The starting design is a nanobody modelled against an HTH cro/C1-type domain-containing protein from Enterobacteriaceae, with all three CDR loops touching a mostly helical surface.

Target: MTGYELRLWRKGMNWSSDRAAEELGVSLRTWKVYEKSEKVTRVVELATITLSLAAALPYFEHRKTSKERIVNRIQTLTGSAGLRGRQ

Starting nanobody: QVQLQESGGGLVQPGGSLRLSCAASGSNIALFSMGWYRQAPGKQREQVATIDIFDITRYADSVKGRFTISRDNAKNTVYLQMNSLKPEDTAVYYCNADPDSDDDDDPDSWGQGTQVTVSS

Folding the sequences together gives this model.
């Protein structure tokens, strides 16, 4: 995951840089360094997956999303980072 | 960067249908908001449809009820189903991640596009 992709993810979450830094537990300055990096650390990449899943949960509940769609969403997000749970 | 390949364009009669595909590589598009954009000759690129990471869709007023954006996570692909096509839909269509306000000229986020021509 590049810093550019991290910025795209944050914008897709509809978050300011301040909000993203707060959600990751880092300073705003540190967050801005991440977005300018050629590559973010694996810890930051994994945090985006966790935060994406947490943000998606209310939509799954409200929209009565099917079990199949929820499973596919989880598999896609976790598979993007090469997590073993997808097998 | 995100590598995107548009396909599915062509020549179609008014009232016809086309399905555009945007295949992604190098990045998992499920992490981003994705969109379809179009550019007619001599005009600026305009947003046609978007789908966010929660599968909430938004459409330009000019295409509402005619176009449907969707995503297939297993294929890492975004689609645009275009129905009831009109001559004014003629343009090059691009897919892109939802860019920030100052990256309109970032070539790494834009593919080559696919031409859609609607004429009798």
């Amino acid at each position: 995951m590049t810093g550019y992709e991290l910025r795209l993810w944050r914008k897709g979450m509809n978050w300011s840089s301040d909000r993203a830094a707060e959600e990751l537990g880092v300073s705003l300055r540190t967050w801005k360094v991440y977005e300018k990096s050629e590559k973010v650390t694996r810890v930051v990449e994994l945090a985006t997956i966790t935060l994406s899943l947490a943000a998606a949960l209310p939509y799954f509940e409200h929209r009565k999303t099917s079990k199949e769609r929820i499973v596919n969403r989880i598999q896609t997000l976790t598979g993007s980072a090469g997590l073993r749970g997808r097998q | 960067q995100v590598q995107l390949q548009e396909s599915g364009g062509g020549l179609v009669q008014p009232g016809g249908s086309l399905r555009l595909s945007c295949a992604a590589s190098g990045s998992n598009i499920a992490l981003f908001s994705m969109g379809w954009y179009r550019q007619a000759p001599g005009k600026q690129r305009e947003q046609v449809a978007t789908i966010d990471i929660f599968d909430i869709t938004r459409y330009a007023d000019s295409v509402k009820g005619r176009f449907t954006i969707s995503r297939d996570n297993a294929k890492n692909t975004v689609y645009l189903q275009m129905n009831s096509l009109k001559p004014e839909d003629t343009a090059v269509y691009y897919c892109n991640a939802d860019p920030d306000s100052d990256d309109d000229d970032d070539p790494d986020s834009w593919g080559q596009g696919t031409q859609v021509t609607v004429s009798s």

Numbering runs sequentially along each chain, without an antibody scheme. In CDR1, F32 rests on target E5 and L8. In CDR2, F54 lies against target A55, A56 and Y59, while D102 of CDR3 pairs with target R7. Nothing here is measured: the structures are computed, and each effect on binding is a judgment drawn from the modelled interface.

## Position 31

Binder L31 in CDR1 only grazes target M1, W9, S52, L77 and S80. What happens if it goes from L to F?

Prediction: The variant is a poorer predicted binder than the start, and no reliable pose emerges. A ring could suit these largely nonpolar neighbors, so the contacts leave the result unexplained.

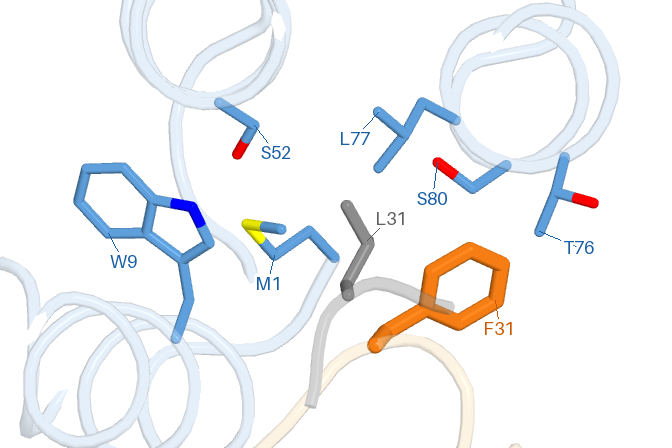
L to F at position 31 near target W9 and L77, with the old side chain gray, the new one orange and target residues blue. The close-ups each come from a single predicted structure, whose polar contacts are dashed; the text goes by what most predictions agree on, which may be fewer bonds.

## Positions 28 and 53

Binder N28 in CDR1 rests on target S80. I53 in CDR2 touches target M13 and makes a backbone hydrogen bond to R73. How does N to I at position 28 fare with I to L at position 53?

Prediction: The calculation favors the pair, which becomes the running best. I28 stays on S80, L53 adds target G12 to the old contacts, and binder F32 reaches target W9. Leucine's shape may fit better, but neither mutation is isolated.

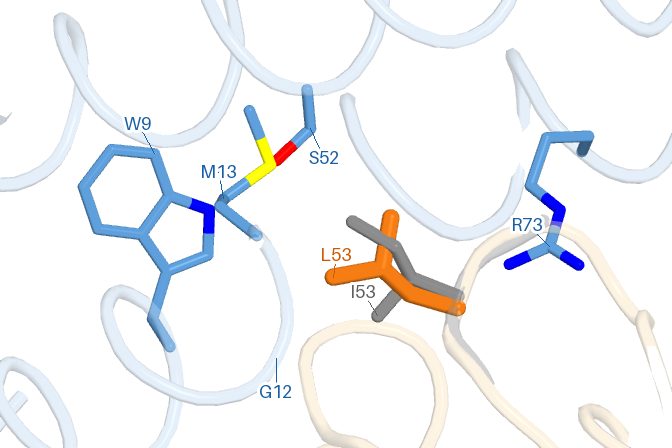
I to L at position 53, with target G12, M13 and R73.

## Position 53

Binder L53 now lies against target G12 and M13. What does L to R at position 53 do?

Prediction: The predicted effect is strongly negative, and the nanobody cannot be placed with confidence. A positive charge probably suits neither this nonpolar patch nor nearby target R73.

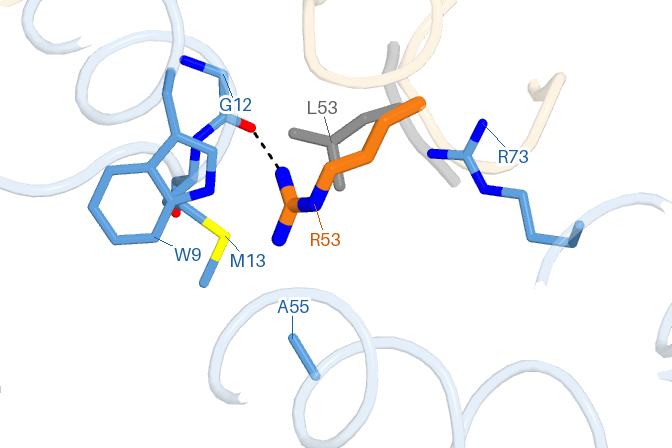
L to R at position 53, with target G12, M13 and R73.

## Positions 27 and 98

Binder S27 in CDR1 hydrogen-bonds to target E5. D98 in CDR3 touches target L8 and K11, forming a salt bridge with the lysine. What follows from S to R at position 27 and D to F at position 98?

Prediction: This variant is inferior to the running best by the score, and its pose moves. R27 bridges to target E5 and E45, while F98 merely leans on K11. The lost charge pair may outweigh the new ones, though either mutation could be responsible.

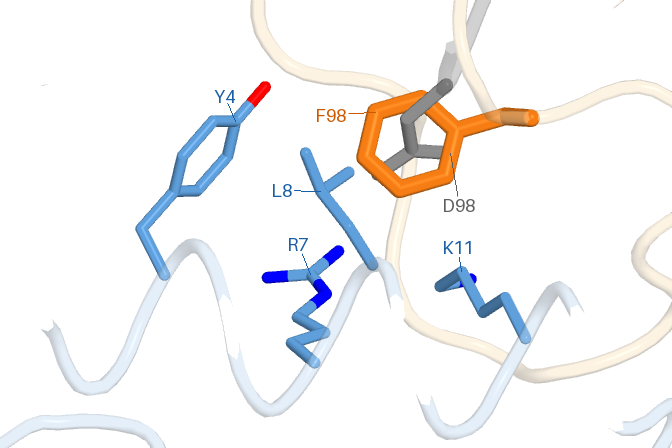
D to F at position 98, with target L8 and K11.

## Position 100

Binder D100 in CDR3 just brushes target K11. Does D to N at position 100 matter?

Prediction: The calculation sees little difference, so the running best stands. N100 brushes K11 too, suggesting that this peripheral charge contributes little.

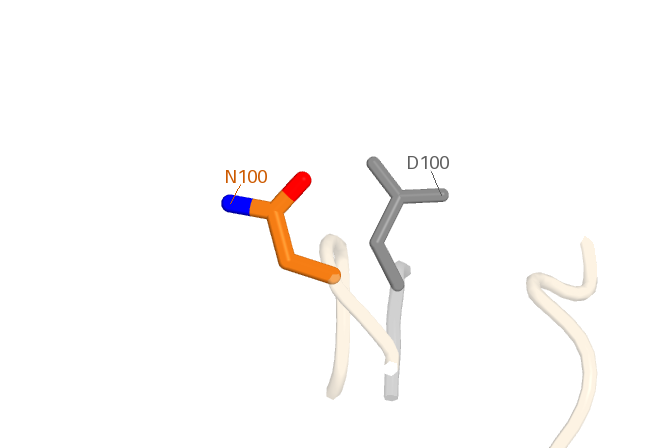
D to N at position 100, with no target residue close enough to draw.

## Positions 54 and 101

Binder F54 covers target A55, A56 and Y59, with a backbone hydrogen bond to R63. S101 in CDR3 has no lasting contact. What about F to L at position 54 with S to P at position 101?

Prediction: The predicted effect is roughly neutral, and neither mutation is kept. L54 holds the alanines but loses Y59 and R63, while P101 grazes target K11. A smaller nonpolar residue seems tolerable at 54, at least in this pairing.

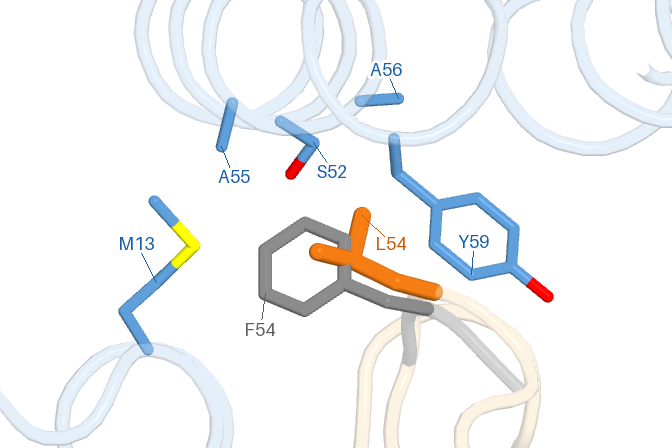
F to L at position 54, with target A55, A56 and Y59.

## Positions 31 and 102

Binder L31 sits against target W9 and L77, and D102 now only skims target K11. How do L to W at position 31 and D to Y at position 102 fare?

Prediction: The variant is a far poorer predicted binder, with no dependable pose. Tryptophan may be too bulky here, but the CDR3 mutation could share the blame.

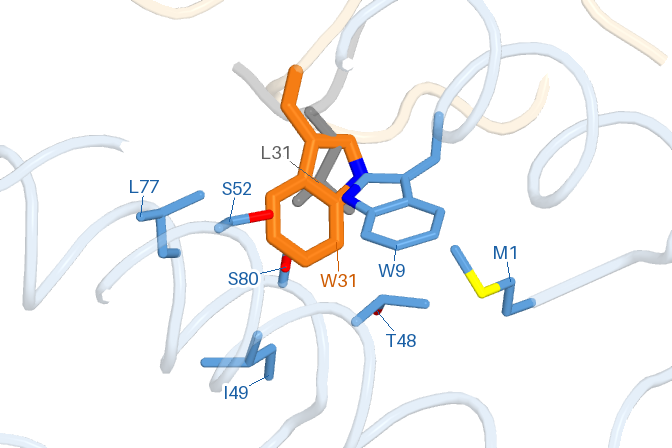
L to W at position 31, with target W9, I49 and L77.

## Positions 32 and 98

Binder F32 contacts target E5, L8 and W9, and D98 pairs with target K11. What comes of F to N at position 32 and D to V at position 98?

Prediction: The calculation heavily disfavors this variant and settles on no trustworthy pose. Removing an aromatic contact and a salt bridge together plausibly explains it, though their shares are unknown.

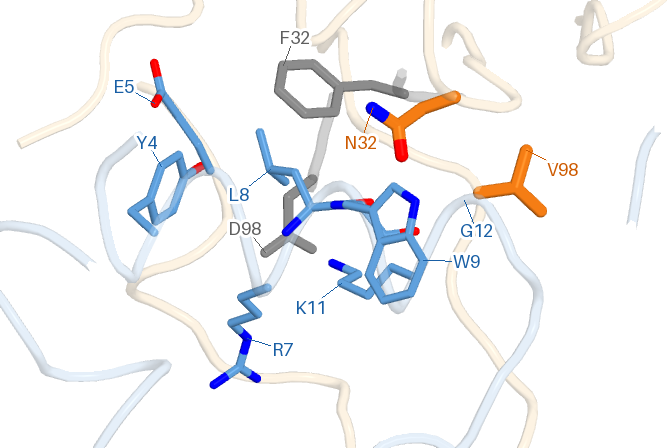
F to N at position 32 and D to V at position 98, with target L8, W9 and K11.

## Position 26

Binder G26 in CDR1 hardly meets target E5. What is the effect of G to R at position 26?

Prediction: The variant is about level by the score and is not carried forward. R26 forms a salt bridge with E5, but binder S27 loses its hydrogen bond there and I28 moves off target S80. Gains and losses appear to cancel.

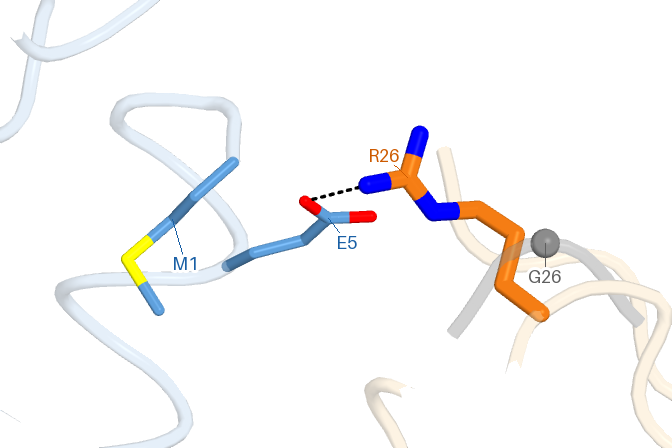
G to R at position 26, with target M1 and E5.

## Positions 31 and 56

Binder L31 still touches target W9 and L77, while I56 in CDR2 rests on target Y59. How does L to F at position 31 do alongside I to V at position 56?

Prediction: This is a better predicted binder and the new running best. F31 spreads across target M1, W9, I49, L77 and S80, and V56 touches Y59 and R63. The same phenylalanine was disfavored in the starting design, so its value probably depends on the residues at 28, 53 or 56.

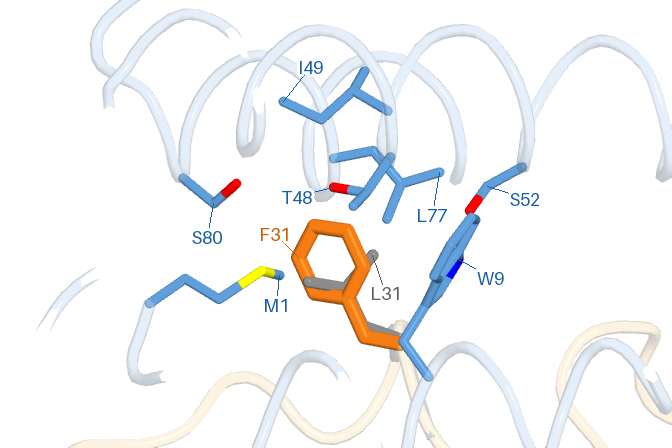
L to F at position 31, with target M1, W9, I49, L77 and S80.

## Positions 27 and 28

Binder S27 hydrogen-bonds to target E5, and I28 leans on target S80. What happens with S to D at position 27 and I to A at position 28?

Prediction: The variant is far inferior by the score. Both new residues make only glancing contact, and binder D55 loses its salt bridge to target R69. Aspartate may be repelled by E5, and alanine may be too short to hold S80.

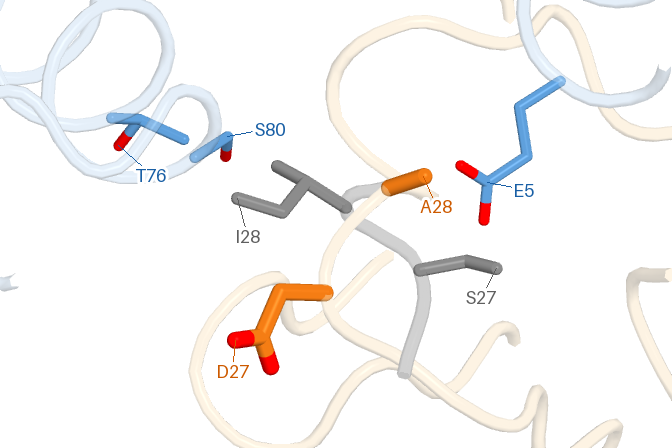
S to D at position 27 and I to A at position 28, with target E5, T76 and S80.

## Positions 105 and 108

In CDR3, binder D105 forms a salt bridge with target R7, and D108 has no consistent partner. What do D to P at position 105 and D to Q at position 108 bring?

Prediction: The predicted effect is positive, and both join the running best. P105 only grazes R7 and Q108 has no stable contact, though binder S101 gains a hydrogen bond to target K11. The contacts explain little; a stiffer, less acidic loop may help.

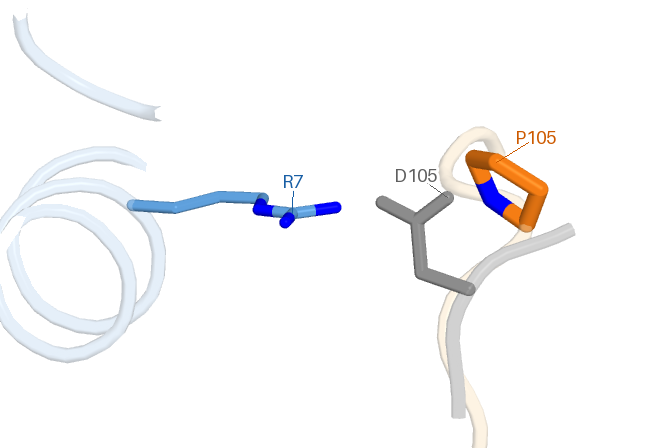
D to P at position 105, with target R7.

## Position 28

Binder I28 rests on target S80. What if I to N at position 28 restores the starting residue?

Prediction: The reversal is favored by the calculation and becomes the running best. N28 hydrogen-bonds to S80 and the backbone of target T76, which isoleucine's side chain cannot do, though binder F31 leaves S80. This hints that the earlier paired gain came from L53, but the background has since changed.

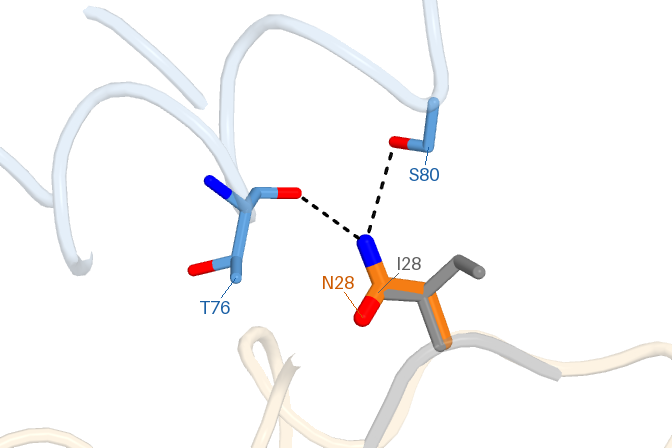
I to N at position 28, with target T76 and S80.

## Position 54

Binder F54 now contacts target M13, A55, A56 and Y59. What does F to Y at position 54 do?

Prediction: The added hydroxyl makes a much poorer predicted binder. Y54 loses M13, and distant binder Q108 loses the hydrogen bonds it has by now formed with target Y4. Since leucine seemed tolerable, extra polarity or length is the likely problem.

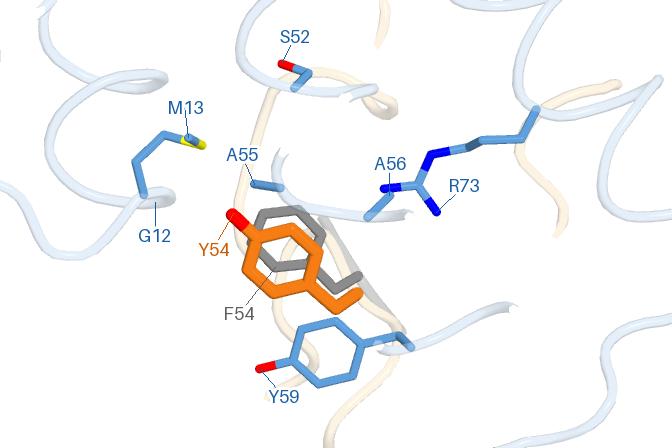
F to Y at position 54, with target M13, A55, A56 and Y59.

## Position 31

Binder F31 nestles among target M1, W9, T48, I49 and L77. How does F to V at position 31 compare?

Prediction: The calculation disfavors valine. It only skims the pocket, and the hydrogen bonds from binder N28 to target T76 and binder F54 to target R63 disappear. Valine is probably too small to fill the space.

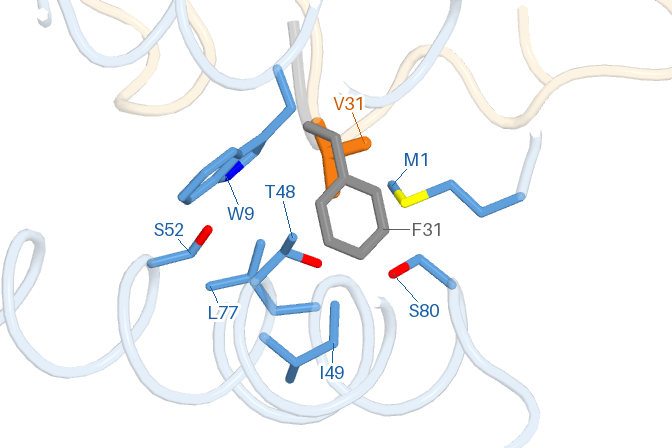
F to V at position 31, with target W9, I49 and L77.

## Position 98

Binder D98 touches target L8 and pairs with K11. What follows from D to E at position 98?

Prediction: The predicted effect is sharply negative. E98 scarcely meets K11, and binder Q108 loses target Y4, although binder D106 gains a salt bridge to target R7. The charge is unchanged, so side-chain length seems to matter.

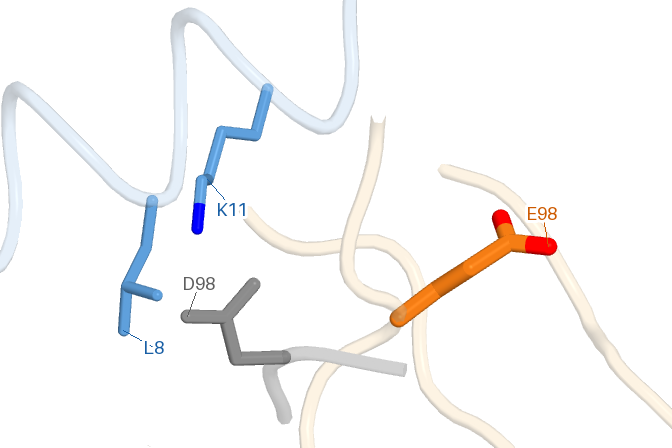
D to E at position 98, with target L8 and K11.

## What this target wants

The best design overall carries L to F at position 31, I to L at 53, I to V at 56, D to P at 105 and D to Q at 108. It is a far better predicted binder than the start, with a confidently modelled interface.

Final nanobody: QVQLQESGGGLVQPGGSLRLSCAASGSNIAFFSMGWYRQAPGKQREQVATIDLFDVTRYADSVKGRFTISRDNAKNTVYLQMNSLKPEDTAVYYCNADPDSDDDPDPQSWGQGTQVTVSS

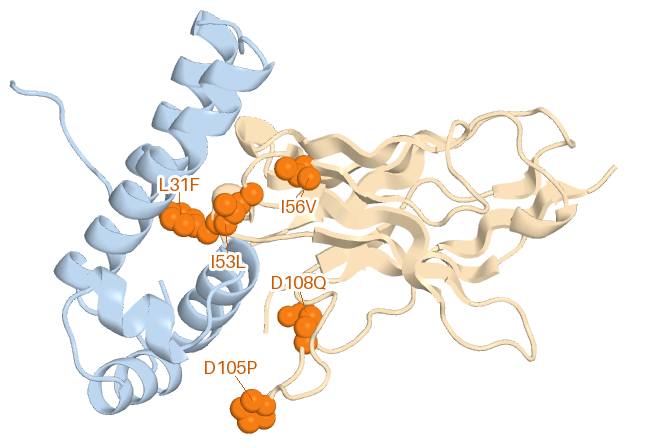
The final complex, with the target pale blue, the binder pale orange and side chains that differ from the start as orange spheres.

The predictions favor a closely fitted nonpolar center. In this background, that means binder F31 against target W9, I49 and L77, F32 on target L8, L53 on target G12 and M13, and F54 across target M13, A55, A56 and Y59.

Around it they favor well-placed polar groups: binder S27 at target E5, N28 at target T76 and S80, and the short acid D98 at target K11. In the final model, binder D55 also pairs with target R73, D104 with target R7 and K11, and Q108 bonds to target Y4, though none is tested alone.

The calculations argue against arginine at 53, tyrosine at 54, valine at 31 and glutamate at 98. Tryptophan at 31, asparagine at 32 and aspartate at 27 with alanine at 28 are suspect, but appear only in paired mutations. An added salt bridge does not by itself improve predicted binding.